Editing a nanobody against a molybdopterin synthase sulfur carrier subunit

Target, the molybdopterin synthase sulfur carrier subunit from Verrucomicrobiae: MTVRVLFFSLLQDVTGETEIEVNLQSDVADLGNLLEQVFQRFPDLREWESKLLLSVDCEYADRETPLSDGCEIALMPPVQGG

Starting nanobody (VHH): QVQLVESGGGLVQPGGSLRLSCAASGFTFRLLLINWYRQVPGQGLEWVTSIIGDGAPRYADSVKGRFTVSRDNPKSTVSLQMNSLKPEDTGVYYCMAYVLARPPSEHWGQGTQVTVSS

The predicted pose of the binder on its target:
């Protein structure tokens, strides 16, 4: 399956991307597996893991949330320093 | 253009309550991921709470148990019920939306003043 990952706010600066496409194996289809691939590609995001807000198709998600082909995952920083 | 308008701020005594409202327009409401932030005097901008879809809200530790955020999709509004207010809660409260568009963006309201003073 293919999914899209959107980066918001300062996460765009950390990754250098506004969005990416990720190909997942059909038997590995939860948000936790996706996040590991994202963190391998963008290691600097890993320090944000416990602080990120995560959504799948505009609904709150967590690491156990199943993914489907063509869904959109949003990574958002809920905590910011001023 | 996405517009966010906060309302409901005011002056209240310690221990009092206020209910803030954030009215959203100019985009599909369910594609707006709504947050509340506050600017406390002498401090930086502080995250207060977030509400995404129909899921359980998240709260900063400083407000857990005292503040409750809720979402009214038919009215395109998010409300923040603030109970047991303390002087430390004084500040300008901002509604902010992450917009699930291409490219992704964020929009801020103009803020509403909350003053907690004896």
């Amino acid at each position: 399956m293919t999914v899209r990952v959107l980066f918001f706010s300062l996460l765009q600066d950390v990754t250098g991307e506004t969005e990416i496409e990720v190909n997942l194996q059909s038997d590995v289809a939860d948000l936790g597996n996706l996040l590991e691939q994202v963190f391998q590609r963008f290691p600097d995001l890993r320090e944000w893991e416990s602080k990120l807000l995560l959504s799948v198709d505009c609904e709150y998600a967590d690491r156990e949330t199943p993914l489907s082909d063509g869904c959109e995952i949003a990574l958002m920083p809920p905590v910011q320093g001023g | 253009q996405v517009q966010l308008v906060e309302s409901g701020g005011g002056l209240v005594q310690p221990g009092g309550s206020l209910r803030l409202s954030c009215a959203a327009s100019g985009f599909t409401f369910r594609l707006l991921l709504i947050n509340w932030y506050r600017q406390v005097p002498g401090q930086g901008l502080e995250w207060v709470t977030s509400i995404i879809g129909d899921g359980a809200p998240r709260y900063a530790d400083s407000v857990k148990g005292r503040f409750t955020v809720s979402r009214d999709n038919p009215k395109s509004t998010v409300s923040l019920q603030m109970n047991s207010l303390k002087p430390e809660d004084t500040g300008v409260y901002y509604c902010m939306a992450y917009v699930l568009a291409r490219p992704p963006s964020e929009h801020w309201g103009q803020g509403t003043q909350v003053t907690v003073s004896s």

The site spans target strand residues such as F8, E19, L53 and M76, the C58–Y60 loop, and the tail from P77 onward. The binder's CDR1 lies by target C58 and M76, CDR2 along E59 and Y60, CDR3 over F8, and the framework against the tail. Numbering is sequential along each chain, with no antibody scheme.

All structures and effects here are computed predictions, not measurements. Each design edits the parent, meaning the best binder so far.

Design 1. What would you expect Y98->N + S105->R + E106->Y to do to binding? Result: Probably weaken it greatly. In the parent's CDR3, Y98 rests on target F8 and M76, while S105 and E106 only graze the target. The variant has no reliable placement. Losing the aromatic ring may matter, but the edits cannot be separated.

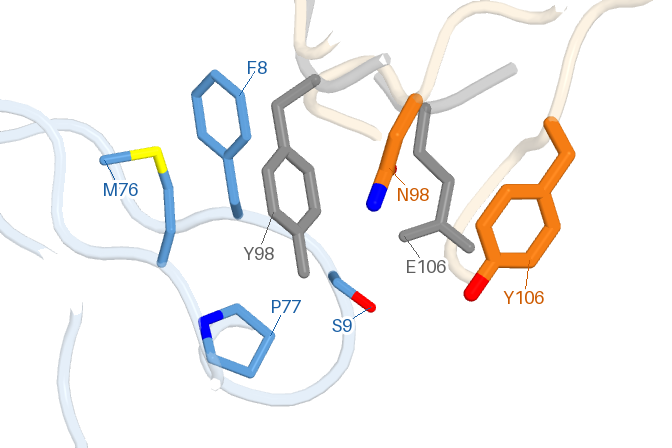
Y98->N and E106->Y near target F8, S9, M76 and P77, with old side chains gray, new ones orange and target residues blue. Each close-up shows one of several predicted models, with close polar atoms joined by dashes; the text follows the consensus of the predictions, so the two can differ.

Design 2. Is L33->A, in CDR1, predicted to enhance binding? Result: Yes, by a large margin. Leucine presses against target M76, which alanine only brushes. Binder L31 loosens from target C58, but S50 gains a backbone hydrogen bond to target Y60, L100 reaches target M76, and R102 lies against target E19. The smaller side chain probably lets the neighboring loops settle onto the target. This becomes the parent.

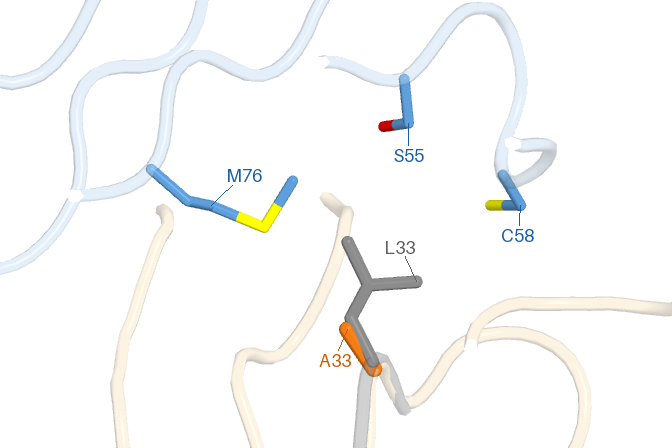
L33->A with target S55, C58 and M76.

Design 3. True or false: relative to the parent, I52->V + G55->D + S105->V would favor predicted binding. Result: False; it would strongly disfavor it. In CDR2, I52 contacts target E59, Y60 and M76, and G55 skirts E59 and Y60. CDR3's S105 is marginal to the interface. No dependable complex emerges. An aspartate near target E59 could be repelled, though that edit is not tested alone.

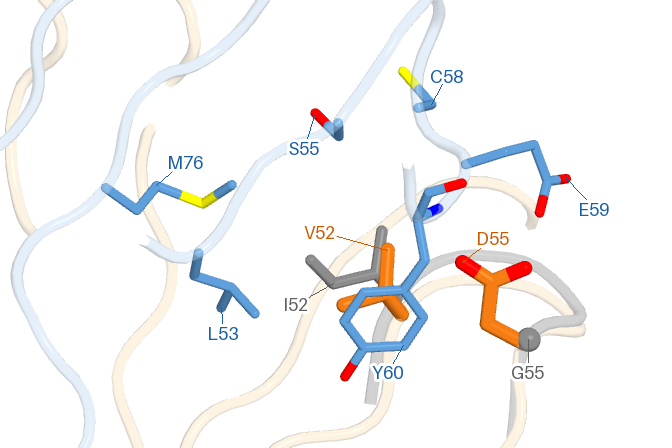
I52->V and G55->D on the parent's pose, near target E59, Y60 and M76.

Design 4. Sort S50->D + R58->K + R102->K by predicted effect: stronger binder, weaker binder or no change. Result: Stronger binder. In CDR2, D50 keeps serine's backbone hydrogen bond to target Y60, adds a side-chain one and meets target L53, while K58 lies against Y60 as arginine did. In CDR3, R102 sits near the like-charged target R4, whereas K102 leaves it and forms a salt bridge with target E19.

Binder I51 and Y37 also gain hydrogen bonds involving the backbone, to target Y60 and V79 respectively, though W47 loses target V79 and I52 loses target M76. Better polar pairing plausibly explains the gain, and all three edits carry forward with shared credit.

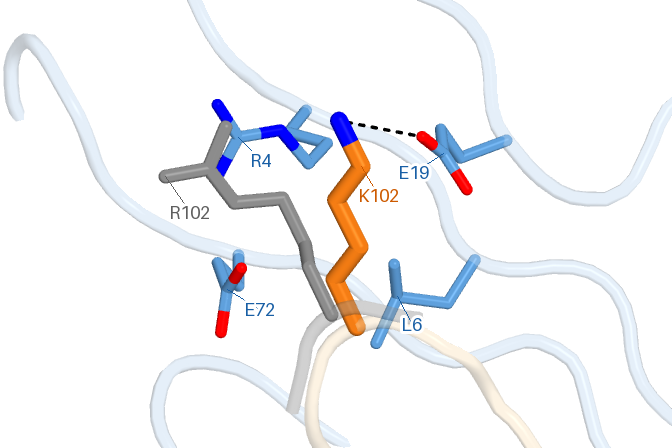
R102->K with target R4, L6, E19 and E72.

Design 5. Indicate whether D54->G + K58->Y + Y98->E raises, lowers or preserves predicted binding. Result: Lowers it sharply. The parent's D54 makes a backbone hydrogen bond to target E59 despite their like charges, and K58 leans on target Y60. Y98 covers target F8 and M76 and bonds to the P77 backbone. The variant's position is uncertain. Glutamate seems ill suited to that nonpolar patch, but either CDR2 edit could contribute.

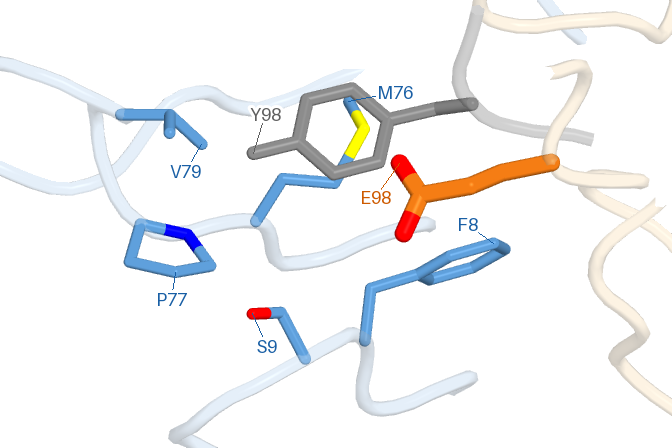
Y98->E with target F8, M76 and P77.

Design 6. What effect on binding would you expect from L31->R? Result: Probably stronger binding. This CDR1 leucine hardly reaches target C58. Arginine lies against it and forms a salt bridge with target E72, so its length and positive tip both appear useful. The edit joins the parent.

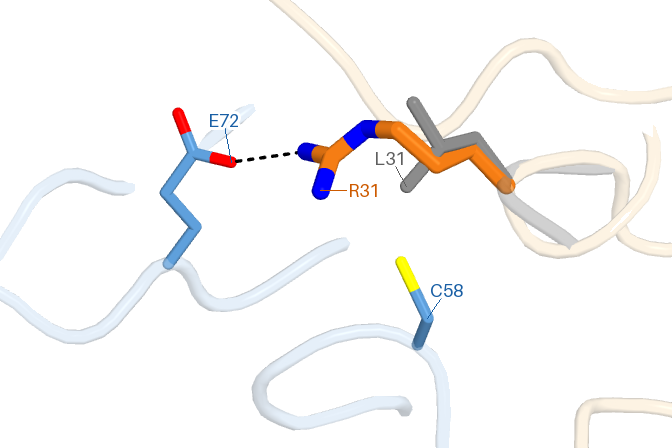
L31->R with target C58 and E72.

Design 7. Does L100->V improve modelled binding? Result: No, it greatly reduces it. This CDR3 leucine spans target F8, C58 and M76. Valine keeps C58 and M76 and picks up S55 and Y60, but loses F8. Binder D50 and I51 also lose their hydrogen bonds to target Y60. The shorter side chain apparently shifts how the binder sits, at a cost to CDR2.

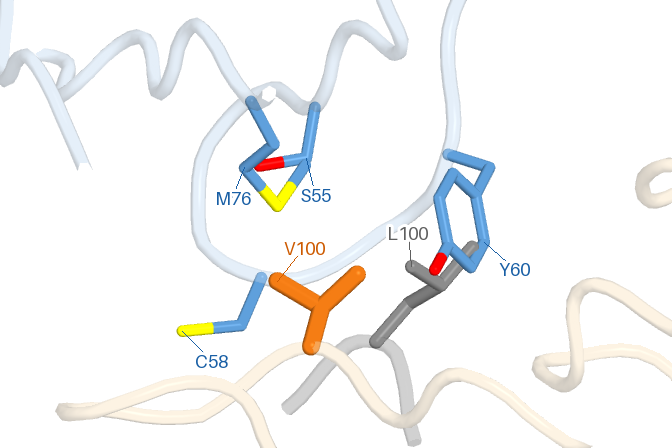
L100->V, with the old binder laid onto the new pose, near target S55, C58, Y60 and M76.

Design 8. True or false: P104->D is predicted to favor binding. Result: False; it heavily disfavors it. The CDR3 proline nestles against target L6, F8 and T18, and the aspartate variant finds no trustworthy pose. The edit puts a charge on a mostly nonpolar surface and removes a ring that may hold the loop in shape.

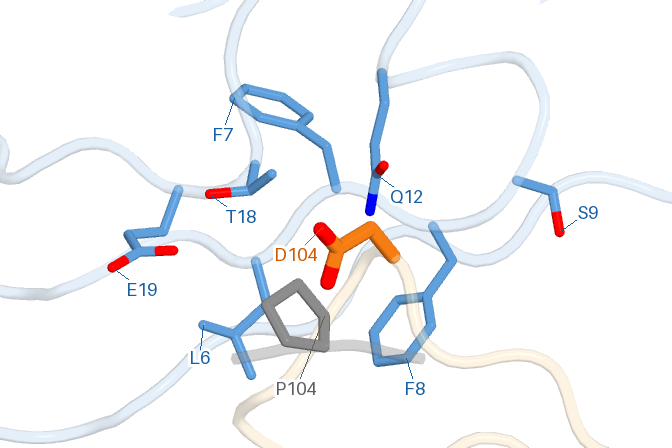
P104->D on the parent's pose, near target L6, F8 and T18.

Design 9. Where does R31->K + D54->M + Y98->F belong in the predictions: stronger, weaker or unchanged? Result: Much weaker. The edits touch R31's salt bridge with target E72, D54's place beside target E59, and Y98's bond to the target P77 backbone, which needs the hydroxyl that phenylalanine lacks. Without a credible complex, the responsible edit remains unknown.

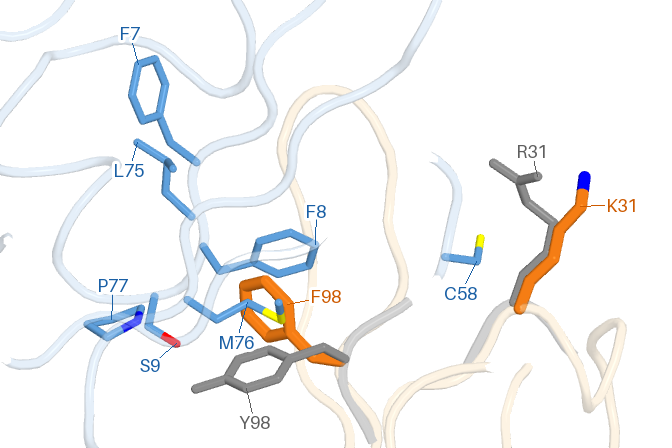
Y98->F and R31->K on the parent's pose, near target F8, C58, M76 and P77.

Design 10. Say whether S105->T raises, lowers or preserves computed binding. Result: Lowers it drastically. This CDR3 serine only grazes target F8, yet with threonine the binder cannot be placed reliably. The contacts do not explain this; perhaps the loop tolerates a branched side chain poorly.

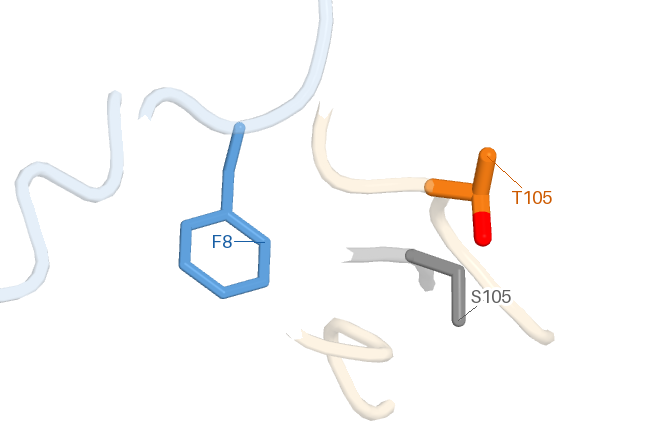
S105->T on the parent's pose, beside target F8.

Design 11. How would you expect R31->K + I51->N + I52->Y to affect binding? Result: Probably weaken it a great deal. K31 lacks arginine's bridge to target E72 and only skims C58. N51 and Y52 retain their backbone hydrogen bonds to target Y60, but Y52 gives up target L53 and E59 while gaining M76. Binder L100 trades target M76 for A74, K102 loses its bridge to target E19, and E106 its hydrogen bond to target S9. The losses spread across the interface and cannot be pinned on one edit.

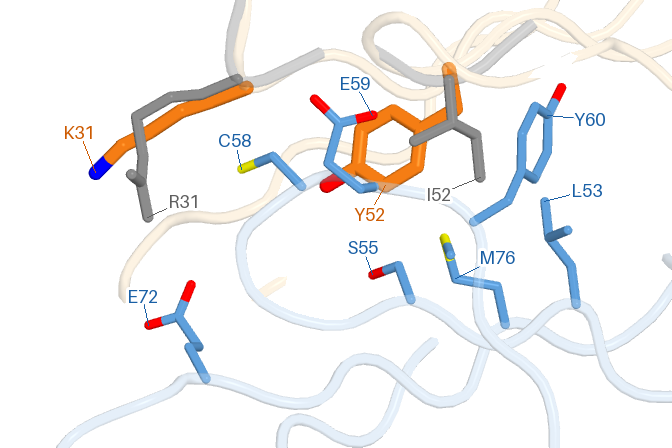
I52->Y and R31->K near target L53, C58, Y60, E72 and M76.

Design 12. Should R30->P + G53->T + P104->V enhance binding, according to the prediction? Result: No, binding falls steeply. R30 in CDR1 and G53 in CDR2 make only glancing contact near target C58, whereas P104 sits against target L6, F8 and T18. No convincing pose results. Each edit adds or removes a proline or glycine, so loop shape may suffer.

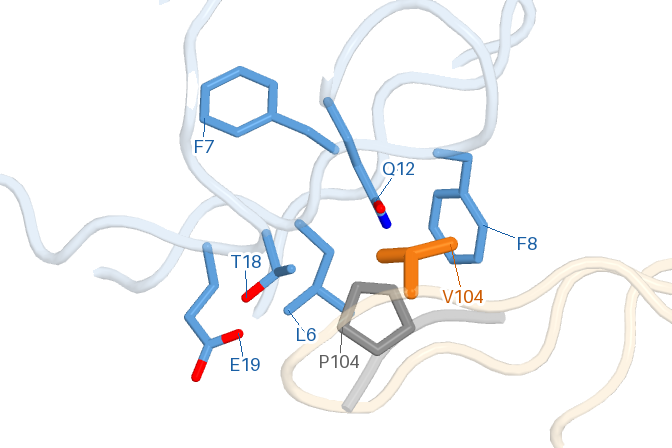
P104->V on the parent's pose, near target L6, F8 and T18.

Design 13. True or false: N35->L + I52->S + A101->P would favor modelled binding. Result: False; it would disfavor it severely. N35 in CDR1 and A101 in CDR3 lightly touch target L53 and L6, respectively. I52 lies across target L53, S55 and C58–Y60. The variant's docking is unresolved. Serine could hardly fill isoleucine's space, although the other edits may share the blame.

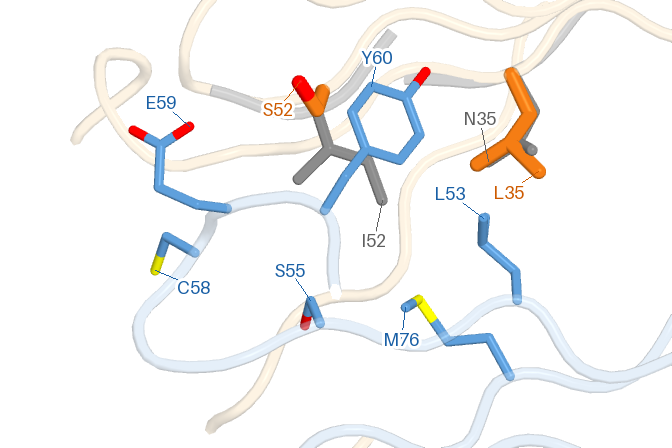
I52->S and N35->L on the parent's pose, near target L53, S55, C58 and Y60.

Design 14. Classify R31->Y as a predicted stronger binder, weaker binder or no change. Result: Weaker binder. Tyrosine cannot form the salt bridge with target E72 and scarcely meets C58. Binder P103 and P104 gain contacts with target T18 and Q12, respectively, but L100 leaves target M76 and K102 leaves target E19. As with the original leucine, an uncharged residue does less well here, which suggests the bridge matters.

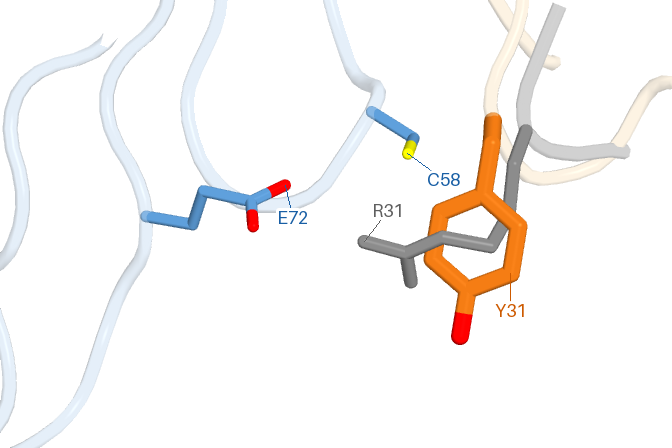
R31->Y with target C58 and E72.

Design 15. Indicate whether P104->V alone raises, lowers or preserves predicted binding. Result: Lowers it greatly. Valine is nonpolar, like the proline that fits against target L6, F8 and T18, yet it yields no reliable complex. Since aspartate fares similarly, proline's shape or backbone constraint is probably what counts. This edit could by itself account for design 12.

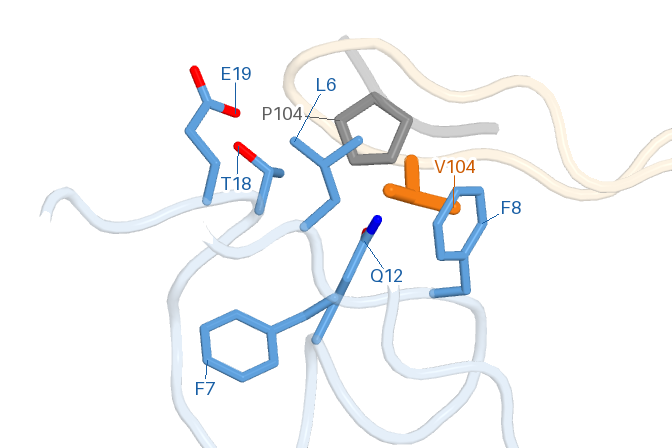
P104->V overlaid on the parent's pose, with target L6, F8 and T18.

Design 16. What would you expect of binding after D50->I + S105->W + E106->H? Result: Probably a large drop. In the parent, D50 hydrogen-bonds to target Y60, E106 does so to target S9, and S105 brushes target F8. The variant has no well-defined position. Isoleucine cannot supply D50's side-chain bond, but design 10 shows that changing S105 alone can be costly.

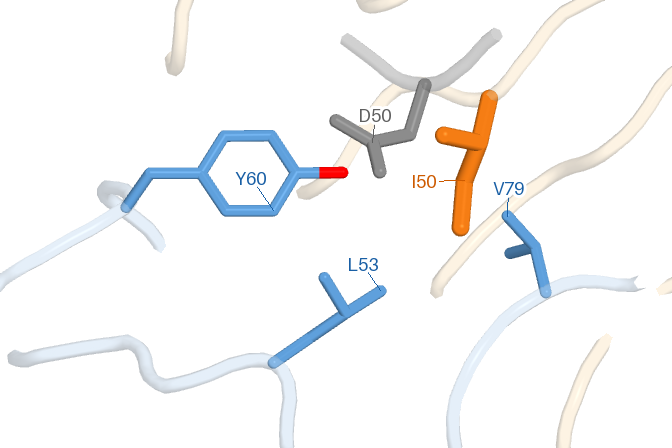
D50->I with target L53, Y60 and V79.

The best design overall is design 6, carrying L31->R + L33->A + S50->D + R58->K + R102->K. It is predicted to bind far better than the start, with a confidently modelled interface.

Final sequence: QVQLVESGGGLVQPGGSLRLSCAASGFTFRRLAINWYRQVPGQGLEWVTDIIGDGAPKYADSVKGRFTVSRDNPKSTVSLQMNSLKPEDTGVYYCMAYVLAKPPSEHWGQGTQVTVSS

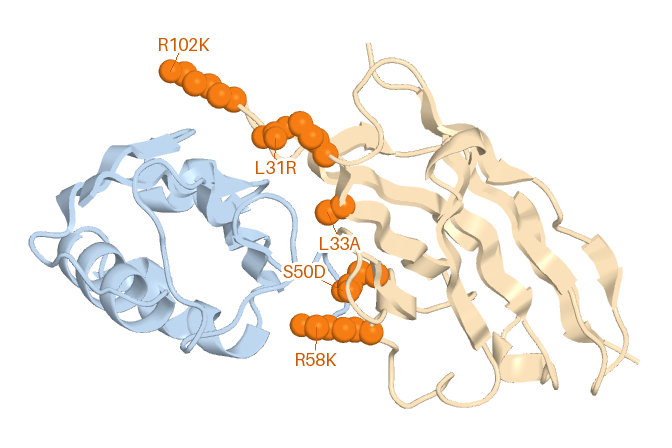
The final complex, with the target pale blue, the binder pale orange and side chains that differ from the start as orange spheres.

Against this target, the predictions favor a nonpolar center with well-placed polar partners around it. Single edits support a small alanine at binder position 33, leucine at 100 to span target F8, C58 and M76, proline at 104 against target L6, F8 and T18, and arginine at 31 to reach target E72.

Other preferences rest on contacts and combined edits, so they are less certain. They include Y98 over target F8 and M76 with its hydroxyl at the P77 backbone, I52 and a hydrogen-bonding D50 along target L53 and Y60, and K102 paired with target E19. Framework Y37 and W108 hold target V79.

The predictions argue against restoring leucine's bulk at binder position 33, removing the charge at 31, shortening L100 or replacing P104. They also favor leaving S105 alone, since even a residue with little target contact may shape the loop that carries the interface.